# Mutating a minibinder against a Roseivirga N-acetyltransferase domain

The starting design was a 77-residue minibinder that lay edge to edge with the first strand of its target, an N-acetyltransferase domain-containing protein from Roseivirga.

Target sequence: MITITKASAEDYAEIHQMILDFATFQKTPEKVSITLEDMKANIDDFKSLIIRDGEQAVGFATYYFGFSSWSGRHLFLDDLYLETDYRRQGLGERIMDTLETIANDHKCKSMRWLVSKWNDPAIAFYKKRGAEIDQTELTCMLKLS

Starting binder: MITIRIDIKFSEQGYPKIDVTANADNLAIFVDVEKESINLPPVTITIEIDPDDDVTEYEYEFEFPGGLRVRVLVFIN

Backbone model:
Amino acid sequence: MITITKASAEDYAEIHQMILDFATFQKTPEKVSITLEDMKANIDDFKSLIIRDGEQAVGFATYYFGFSSWSGRHLFLDDLYLETDYRRQGLGERIMDTLETIANDHKCKSMRWLVSKWNDPAIAFYKKRGAEIDQTELTCMLKLS
Amino acid sequence: MITIRIDIKFSEQGYPKIDVTANADNLAIFVDVEKESINLPPVTITIEIDPDDDVTEYEYEFEFPGGLRVRVLVFIN
């Protein structure tokens, strides 16, 4: 039996560890610059769900809210992670359903996220849900110190 | 008949600690807790579902003293 809850600061150590494990599995652990202290200090901006099987944390999703001058309020899904044994069982769909509920509670008009253009299975999954994939604009990032 | 028990207690900082038990394994359960007070007593919620083959999602809302509101989404996989 799986539970999905909004994370509190008491969950952040487990979530941070899963973020590090996820980055290590993708062979990019150096790309994780956020610390547990950063998560605790930014609780108003850093929103997350923790997914548990009993007491065991088996996944997380991170998100935040934004406002587009053209399309209004949205929920931005930053990361969605499930332990390998919990994938391909419909749980990803239930987490997306949960995020839609949260987005509706916050009067959002859309949900937005990024997907690697080489990730055909994820793109197919999102399209099946009805998401539109915009291939015309690039994300720019300027690192600030 | 699916039976779900949700036990909620609160830390000194007011963070909810949620423990869910059920007599079925094919469930995903979202528990959303909102409150207006830090010092709240523990609560227990029991939900009984007689599942319908055509229904895979059930929603429940509960209100308690102290501005405590609990929403439960039950997904049947």

Nothing here was measured at the bench; every structure and outcome was computed.

The binder's third strand paired with the target's first, with Leu27, Ile29 and Val31 making backbone hydrogen bonds to the target's Ile2 and Ile4. The binder's sixth strand lay against the target helix running from Arg94 to Asp105, while its first two strands reached the stretch from Met1 to Glu10. Each step mutated the best design so far, called the template.

## Step 1: I29S, V31D and D32W

Together, I29S, V31D and D32W were predicted to be very harmful. All three sat in the pairing strand, where Ile29 and Val31 had bonded to the target's backbone and Asp32 had formed a salt bridge with its Lys6. The variant could not be placed reliably. Losing two residues that favor strands may have unsettled this edge, but no mutation could be singled out.

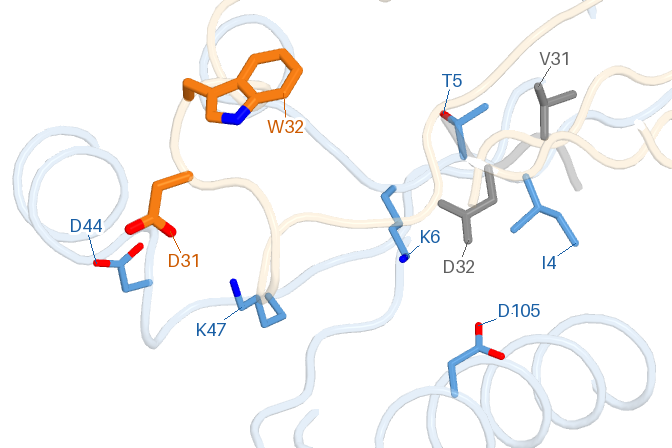
D32W and V31D laid onto the template's pose near the target's Ile4, Thr5 and Lys6, with old side chains gray, new ones orange and target residues blue. Throughout, dashed lines are the polar contacts of just the one model drawn; only those that persist from model to model count as bonds in the text.

## Step 2: R71I

With R71I, predicted affinity decreased sharply. Arg71, in the sixth strand, had formed a salt bridge with the target's Asp105, whereas isoleucine made no lasting contact. The binder's Glu34 also came close to Asp105, and hydrogen bonds to the target's Glu10 and Arg94 disappeared. The arginine probably offset an otherwise unfavorable meeting of acidic groups.

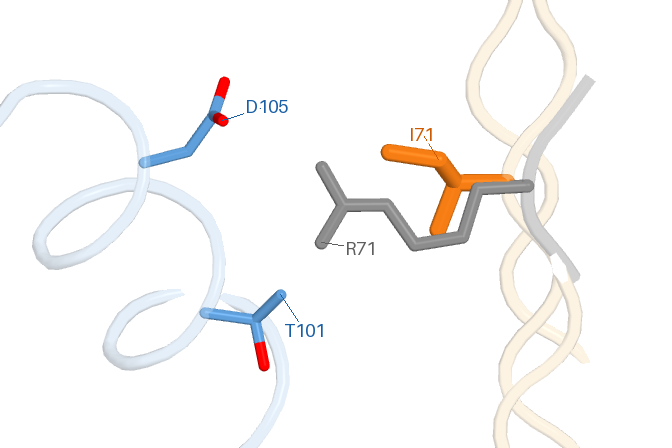
R71I beside the target's Thr101 and Asp105.

## Step 3: I18L, D25H and I29V

The combination of I18L, D25H and I29V was predicted to be harmless, though no improvement, and was not kept. In the second strand, Leu18 rested on the target's Thr5 as isoleucine had. Val29 preserved the strand pairing and the contact with the target's Met1, which loop residue 25 had only grazed before becoming histidine. The conservative swaps apparently did the same jobs.

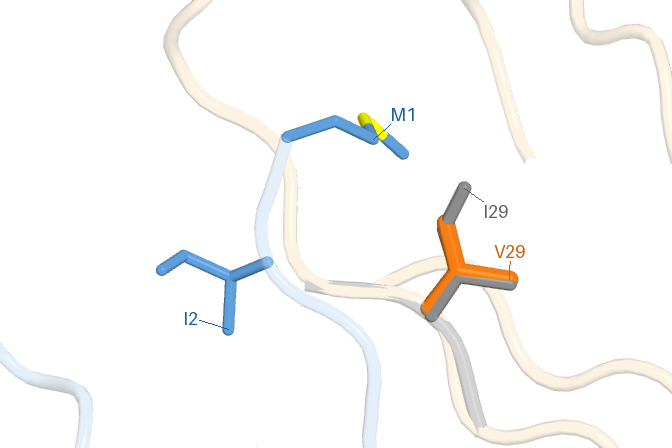
I29V beside the target's Met1 and Ile2.

## Step 4: F75I

The F75I variant was expected to be a much weaker binder. Phe75, in the sixth strand, had lain against the target's Arg94 and Asp97; with isoleucine, no dependable complex emerged. A short, branched side chain may have been unable to cover the helix as the flat ring did.

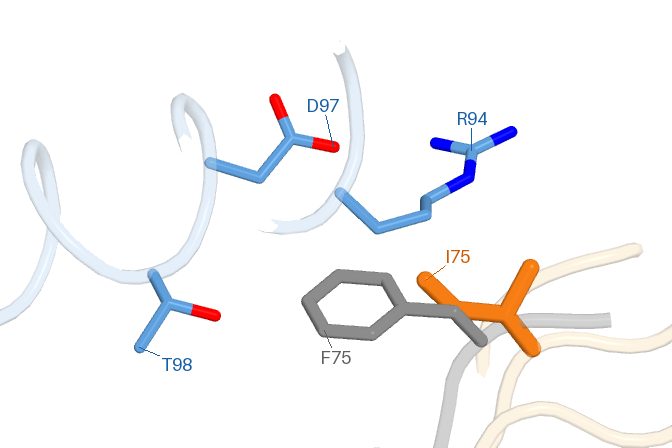
F75I near the target's Arg94, Asp97 and Thr98.

## Step 5: F30L

F30L was expected to hurt badly. From the pairing strand, Phe30 had spanned the target's Ile4 and Thr5 and its helical Thr98 and Ile102. Leucine reached only Thr98, and the binder's Ala28 lost touch with the target's Ile2. The smaller side chain presumably underfilled the space between strand and helix.

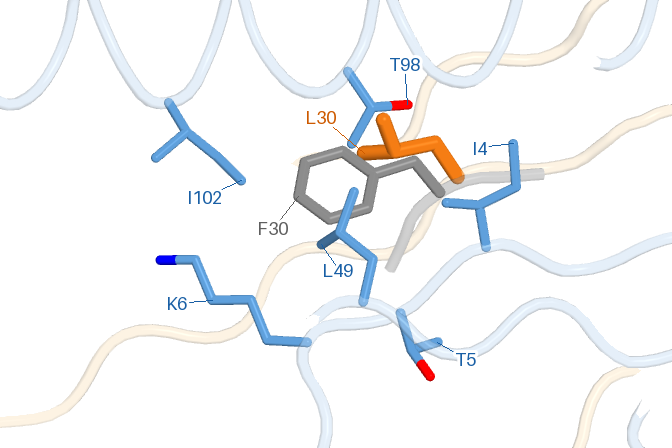
F30L among the target's Ile4, Thr5, Thr98 and Ile102.

## Step 6: F75L

F75L, too, was predicted to be severely harmful. The ring that had covered the target's Arg94 and Asp97 was gone, and the binder's placement became uncertain. Since leucine fared like isoleucine, hydrophobicity alone seemed insufficient here.

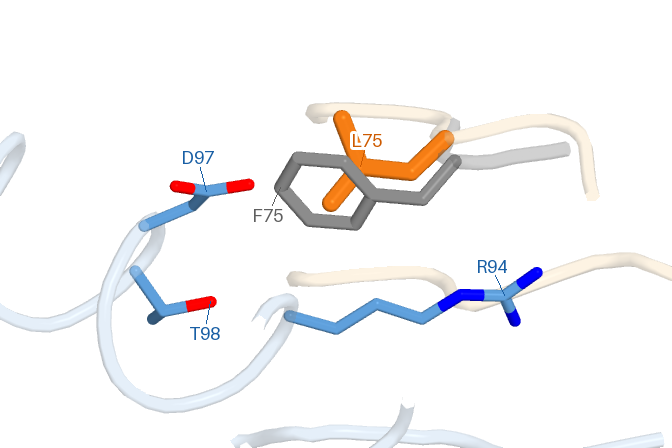
F75L near the target's Arg94, Asp97 and Thr98.

## Step 7: S11N, I18M and A22T

Predicted affinity decreased with S11N, I18M and A22T. In the first strand, Asn11 kept serine's hydrogen bond to the target's Glu10. In the second, Met18 still lay on the target's Thr5, and Thr22 settled against its Met1, which alanine had hardly reached. These contacts did not explain the decline.

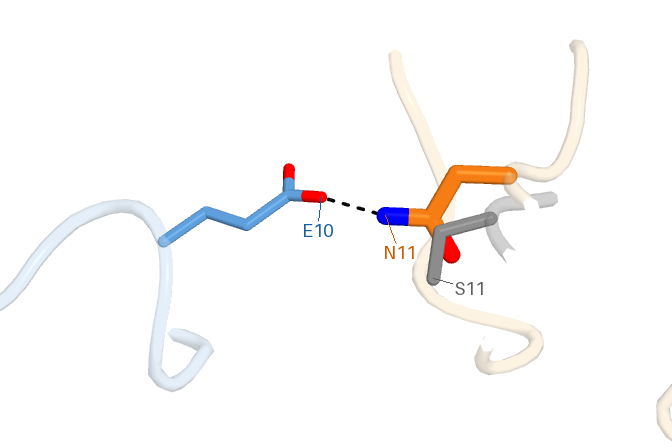
S11N beside the target's Glu10.

## Step 8: S11R

S11R was expected to give a far weaker binder. Arginine replaced serine's hydrogen bond to the target's Glu10 with a salt bridge. However, the binder's Tyr15 shifted from the target's Ala9 and Glu10 toward Lys6, and its Ile76 lost a backbone hydrogen bond to Arg94. Accommodating the long side chain may have cost more than the charge pair returned.

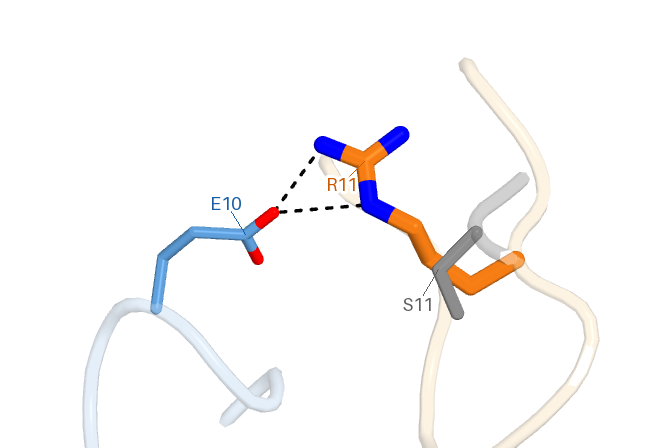
S11R beside the target's Glu10, with the old binder laid onto the new pose.

## Step 9: A24Y, R71A and F75D

A24Y, R71A and F75D were expected to hurt greatly as a group. Loop residue Ala24 had only brushed the target's Met1, but the other mutations removed the salt bridge to its Asp105 and put an acid where the ring had met Asp97. Either could have contributed, though the complex was too uncertain to show how.

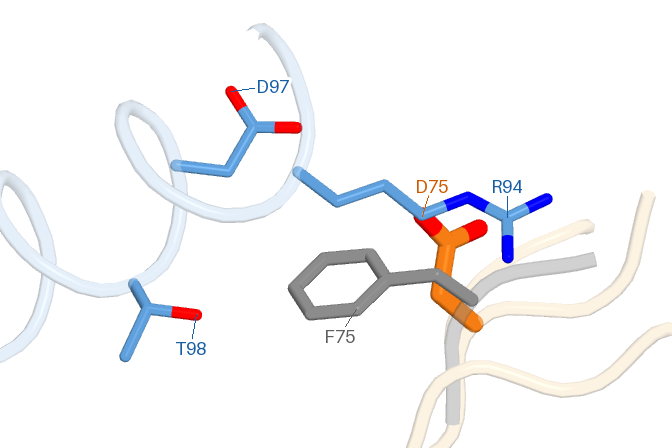
F75D near the target's Arg94, Asp97 and Thr98.

## Step 10: I29A

With I29A, predicted affinity increased, and the variant became the template. Alanine gave up isoleucine's contact with the target's Met1 but retained the backbone bonds to Ile2 and Ile4, which need no particular side chain. The binder's Leu27 now lay against Met1, and its Phe30 reached the target's Lys6. The gain may have come from this resettling of neighbors.

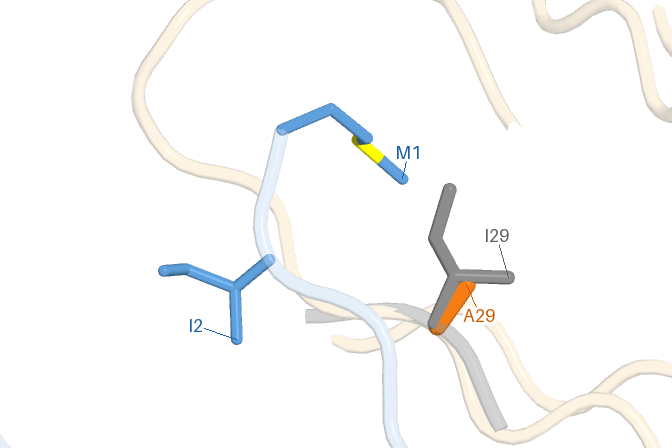
I29A beside the target's Met1 and Ile2.

## Step 11: A29R, F30L and F75L

The variant carrying A29R, F30L and F75L was expected to be a much weaker binder. It found no convincing position on the target. Both leucines had already been damaging alone, each removing a ring from the target helix, so little could be learned about arginine in the pairing strand.

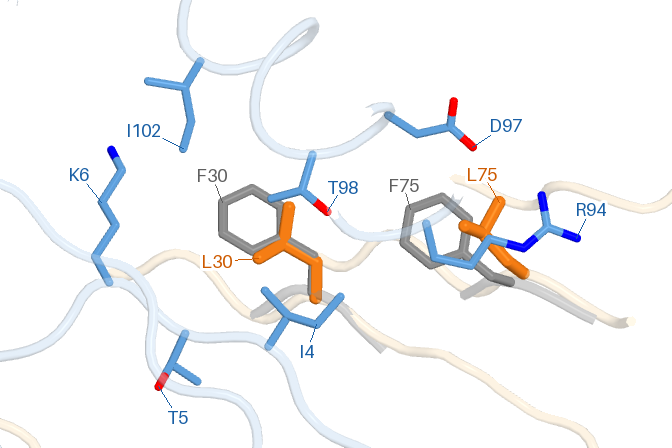
F30L and F75L laid onto the template's pose near the target's Ile4, Arg94, Asp97, Thr98 and Ile102.

## Step 12: I18T, A29N and R71K

Predicted affinity decreased steeply with I18T, A29N and R71K. The original residues had supplied a contact with the target's Thr5, strand pairing and the Asp105 salt bridge, respectively; the variant could not be docked with any certainty. Lysine preserved the charge at 71, but whether it could replace arginine remained open, since asparagine may have disturbed the strand.

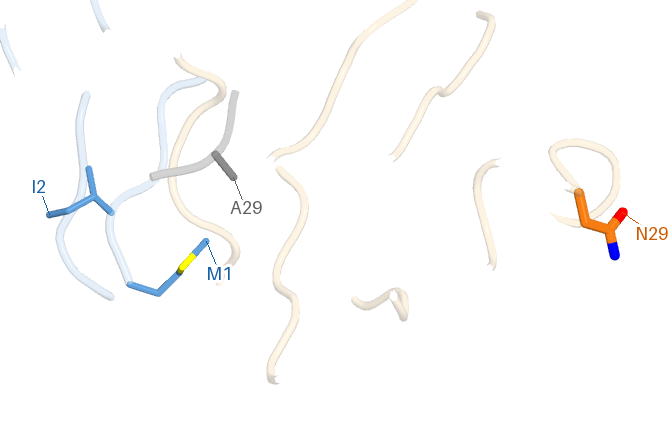
A29N laid onto the template's pose beside the target's Met1 and Ile2.

## Step 13: F75R

F75R was predicted to be harmful. Arginine still lay against the target's Arg94 and Asp97 and added a salt bridge to the latter. It also brought positive charge next to Arg94, which lost its hydrogen bond to the binder's Ile76 backbone. With opposite charges side by side on the helix, attracting one probably meant repelling the other.

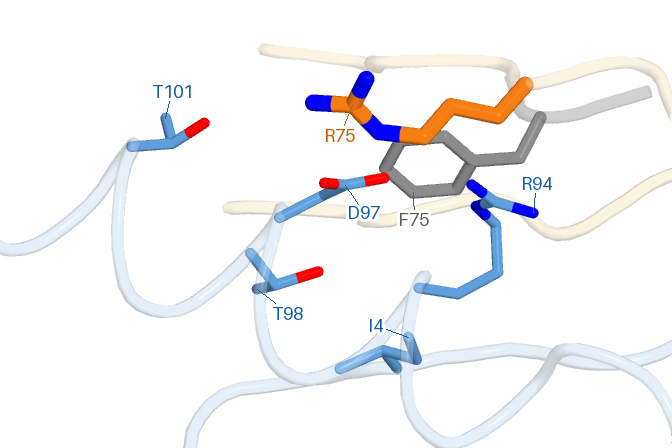
F75R near the target's Arg94, Asp97, Thr98 and Thr101.

## Step 14: K17R, A29L and F75Y

K17R, A29L and F75Y together were expected to give a stronger binder, and all were carried into the new template. In the second strand, Arg17 formed a salt bridge with the target's Glu10, where lysine had made no stable contact. Leu29 touched the target's Met1 while preserving the pairing. Tyr75 kept a ring over Arg94 and Asp97, added a hydrogen bond to the target's Thr98, and the binder's Thr56 backbone now bonded to Arg94. The credit could not be divided among the mutations.

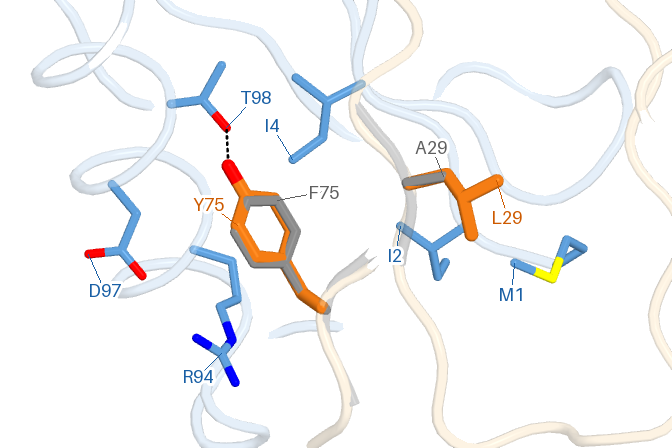
F75Y and A29L with the target's Met1, Ile2, Arg94, Asp97 and Thr98.

## Step 15: R17K, L29I and F62Y

R17K, L29I and F62Y were expected to hurt. Lysine lost the salt bridge to the target's Glu10, Ile29 made the same contacts as leucine, and position 62, in the fifth strand, stayed out of the interface. The bond from the binder's Thr56 to the target's Arg94 also vanished. Because Tyr75 remained, the result hinted that Arg17 or Leu29 mattered, although F62Y clouded the comparison.

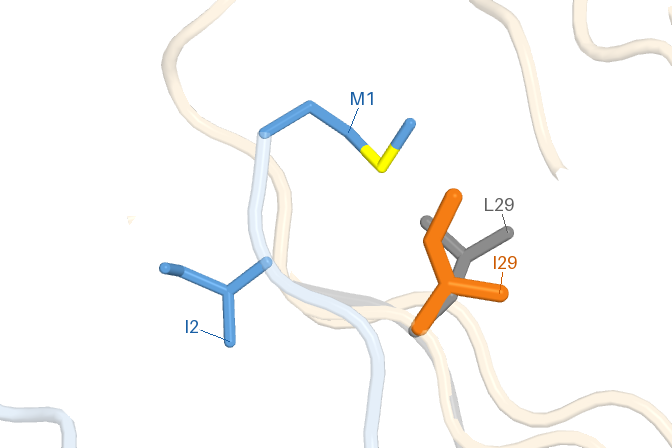
L29I beside the target's Met1 and Ile2.

## Step 16: Y75E

Y75E brought a large decrease in predicted affinity. Glutamate formed a salt bridge with the target's Arg94 but gave up tyrosine's contacts with Asp97 and Thr98. The backbones of the binder's Thr56 and Ile76 released Arg94, and its Leu73 left the target's Thr101. Here again, a charge seemed a poor substitute for a neutral ring.

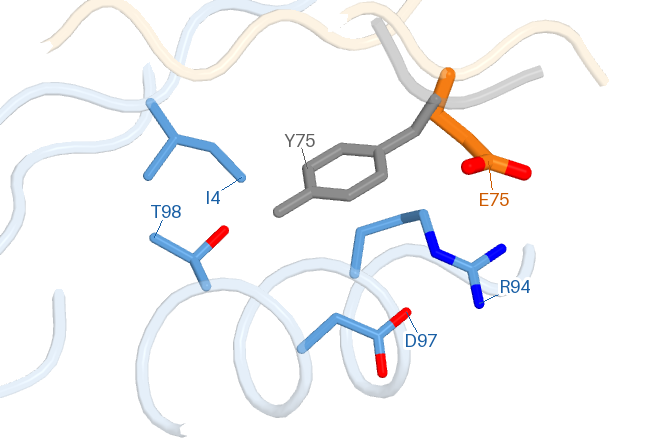
Y75E near the target's Arg94, Asp97 and Thr98.

## Step 17: L73Q

The L73Q variant was expected to be a weaker binder. Leu73, in the sixth strand, had rested on the target's Thr101. Glutamine kept that contact and added a hydrogen bond, while the binder's Thr56 lost its backbone bond to the target's Arg94. The new bond may not have repaid the cost of drawing an amide out of water.

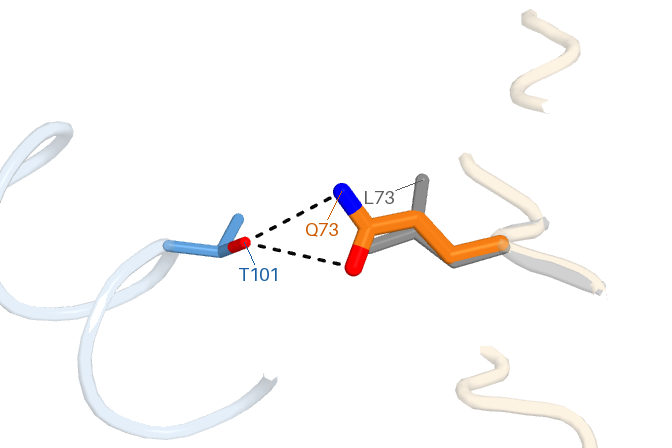
L73Q beside the target's Thr101.

## Step 18: A24P, L27K and N77G

The set A24P, L27K and N77G was predicted to be harmful. Pro24 lost alanine's faint contact with the target's Met1, while Lys27 still lay against Met1 and made a backbone bond to Ile2. At the binder's C-terminus, glycine lost asparagine's hydrogen bond to the target's Arg94, as did the Thr56 and Ile76 backbones. That loosened hold was a plausible cause, though no mutation was isolated.

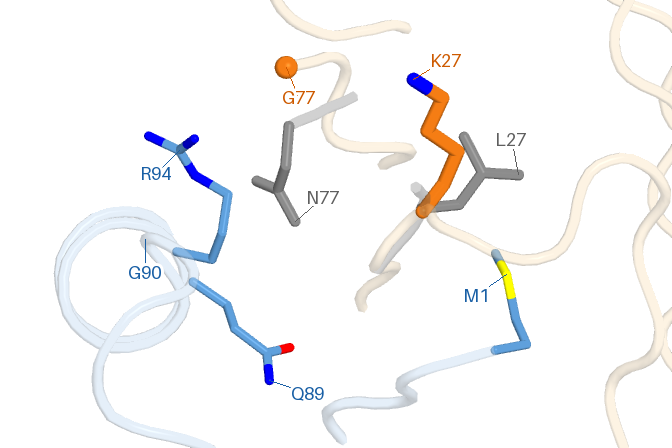
L27K and N77G near the target's Met1 and Arg94.

## Step 19: F30Y, R71Y and Y75N

Predicted affinity decreased greatly with F30Y, R71Y and Y75N. Tyr30 occupied much the same space as phenylalanine. Tyr71 leaned on the target's Thr101 instead of pairing with Asp105, and Asn75 hydrogen-bonded to Arg94 but no longer reached Asp97 or Thr98. Earlier single mutations made positions 71 and 75 the likelier culprits.

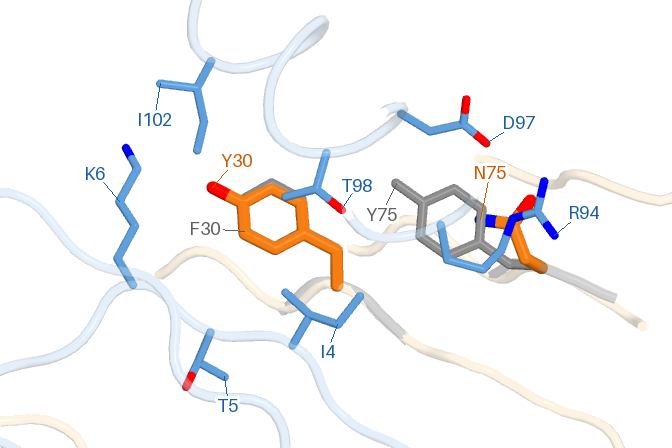
F30Y and Y75N with the target's Ile4, Arg94, Asp97, Thr98 and Ile102.

## The resulting design and what the target wants

The best design came from step 14 and differed from the start by K17R, I29L and F75Y. Its interface was modelled with confidence, and it was expected to be a stronger binder than the original.

Final binder: MITIRIDIKFSEQGYPRIDVTANADNLALFVDVEKESINLPPVTITIEIDPDDDVTEYEYEFEFPGGLRVRVLVYIN

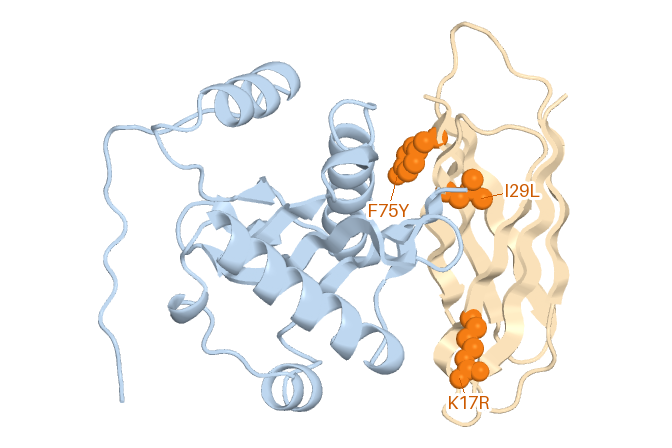
The final complex, with the target pale blue, the binder pale orange and the side chains that differ from the start as orange spheres.

The predictions favored a binder that paired with the target's Ile2 and Ile4 through the backbone of positions 29 and 31, with a nonpolar side chain of adaptable size at 29. They favored phenylalanine at 30, between the target's strand and helix, and a neutral aromatic ring at 75, over its Arg94 and Asp97, where tyrosine also reached Thr98.

Along that helix, the preferred binder residues were arginine at 71 for Asp105 and leucine at 73 for Thr101, with hydrogen bonds from the C-terminal end to Arg94. Arginine at 17 for the target's Glu10 looked useful, although it was never tested alone.

The predictions argued against replacing either ring with an aliphatic side chain, placing a charge at 75 or removing the one at 71. Arginine at 11, arginine or glutamate at 75, and glutamine at 73 each gained a polar contact yet lowered predicted affinity, so a new bond was no guarantee of a better fit.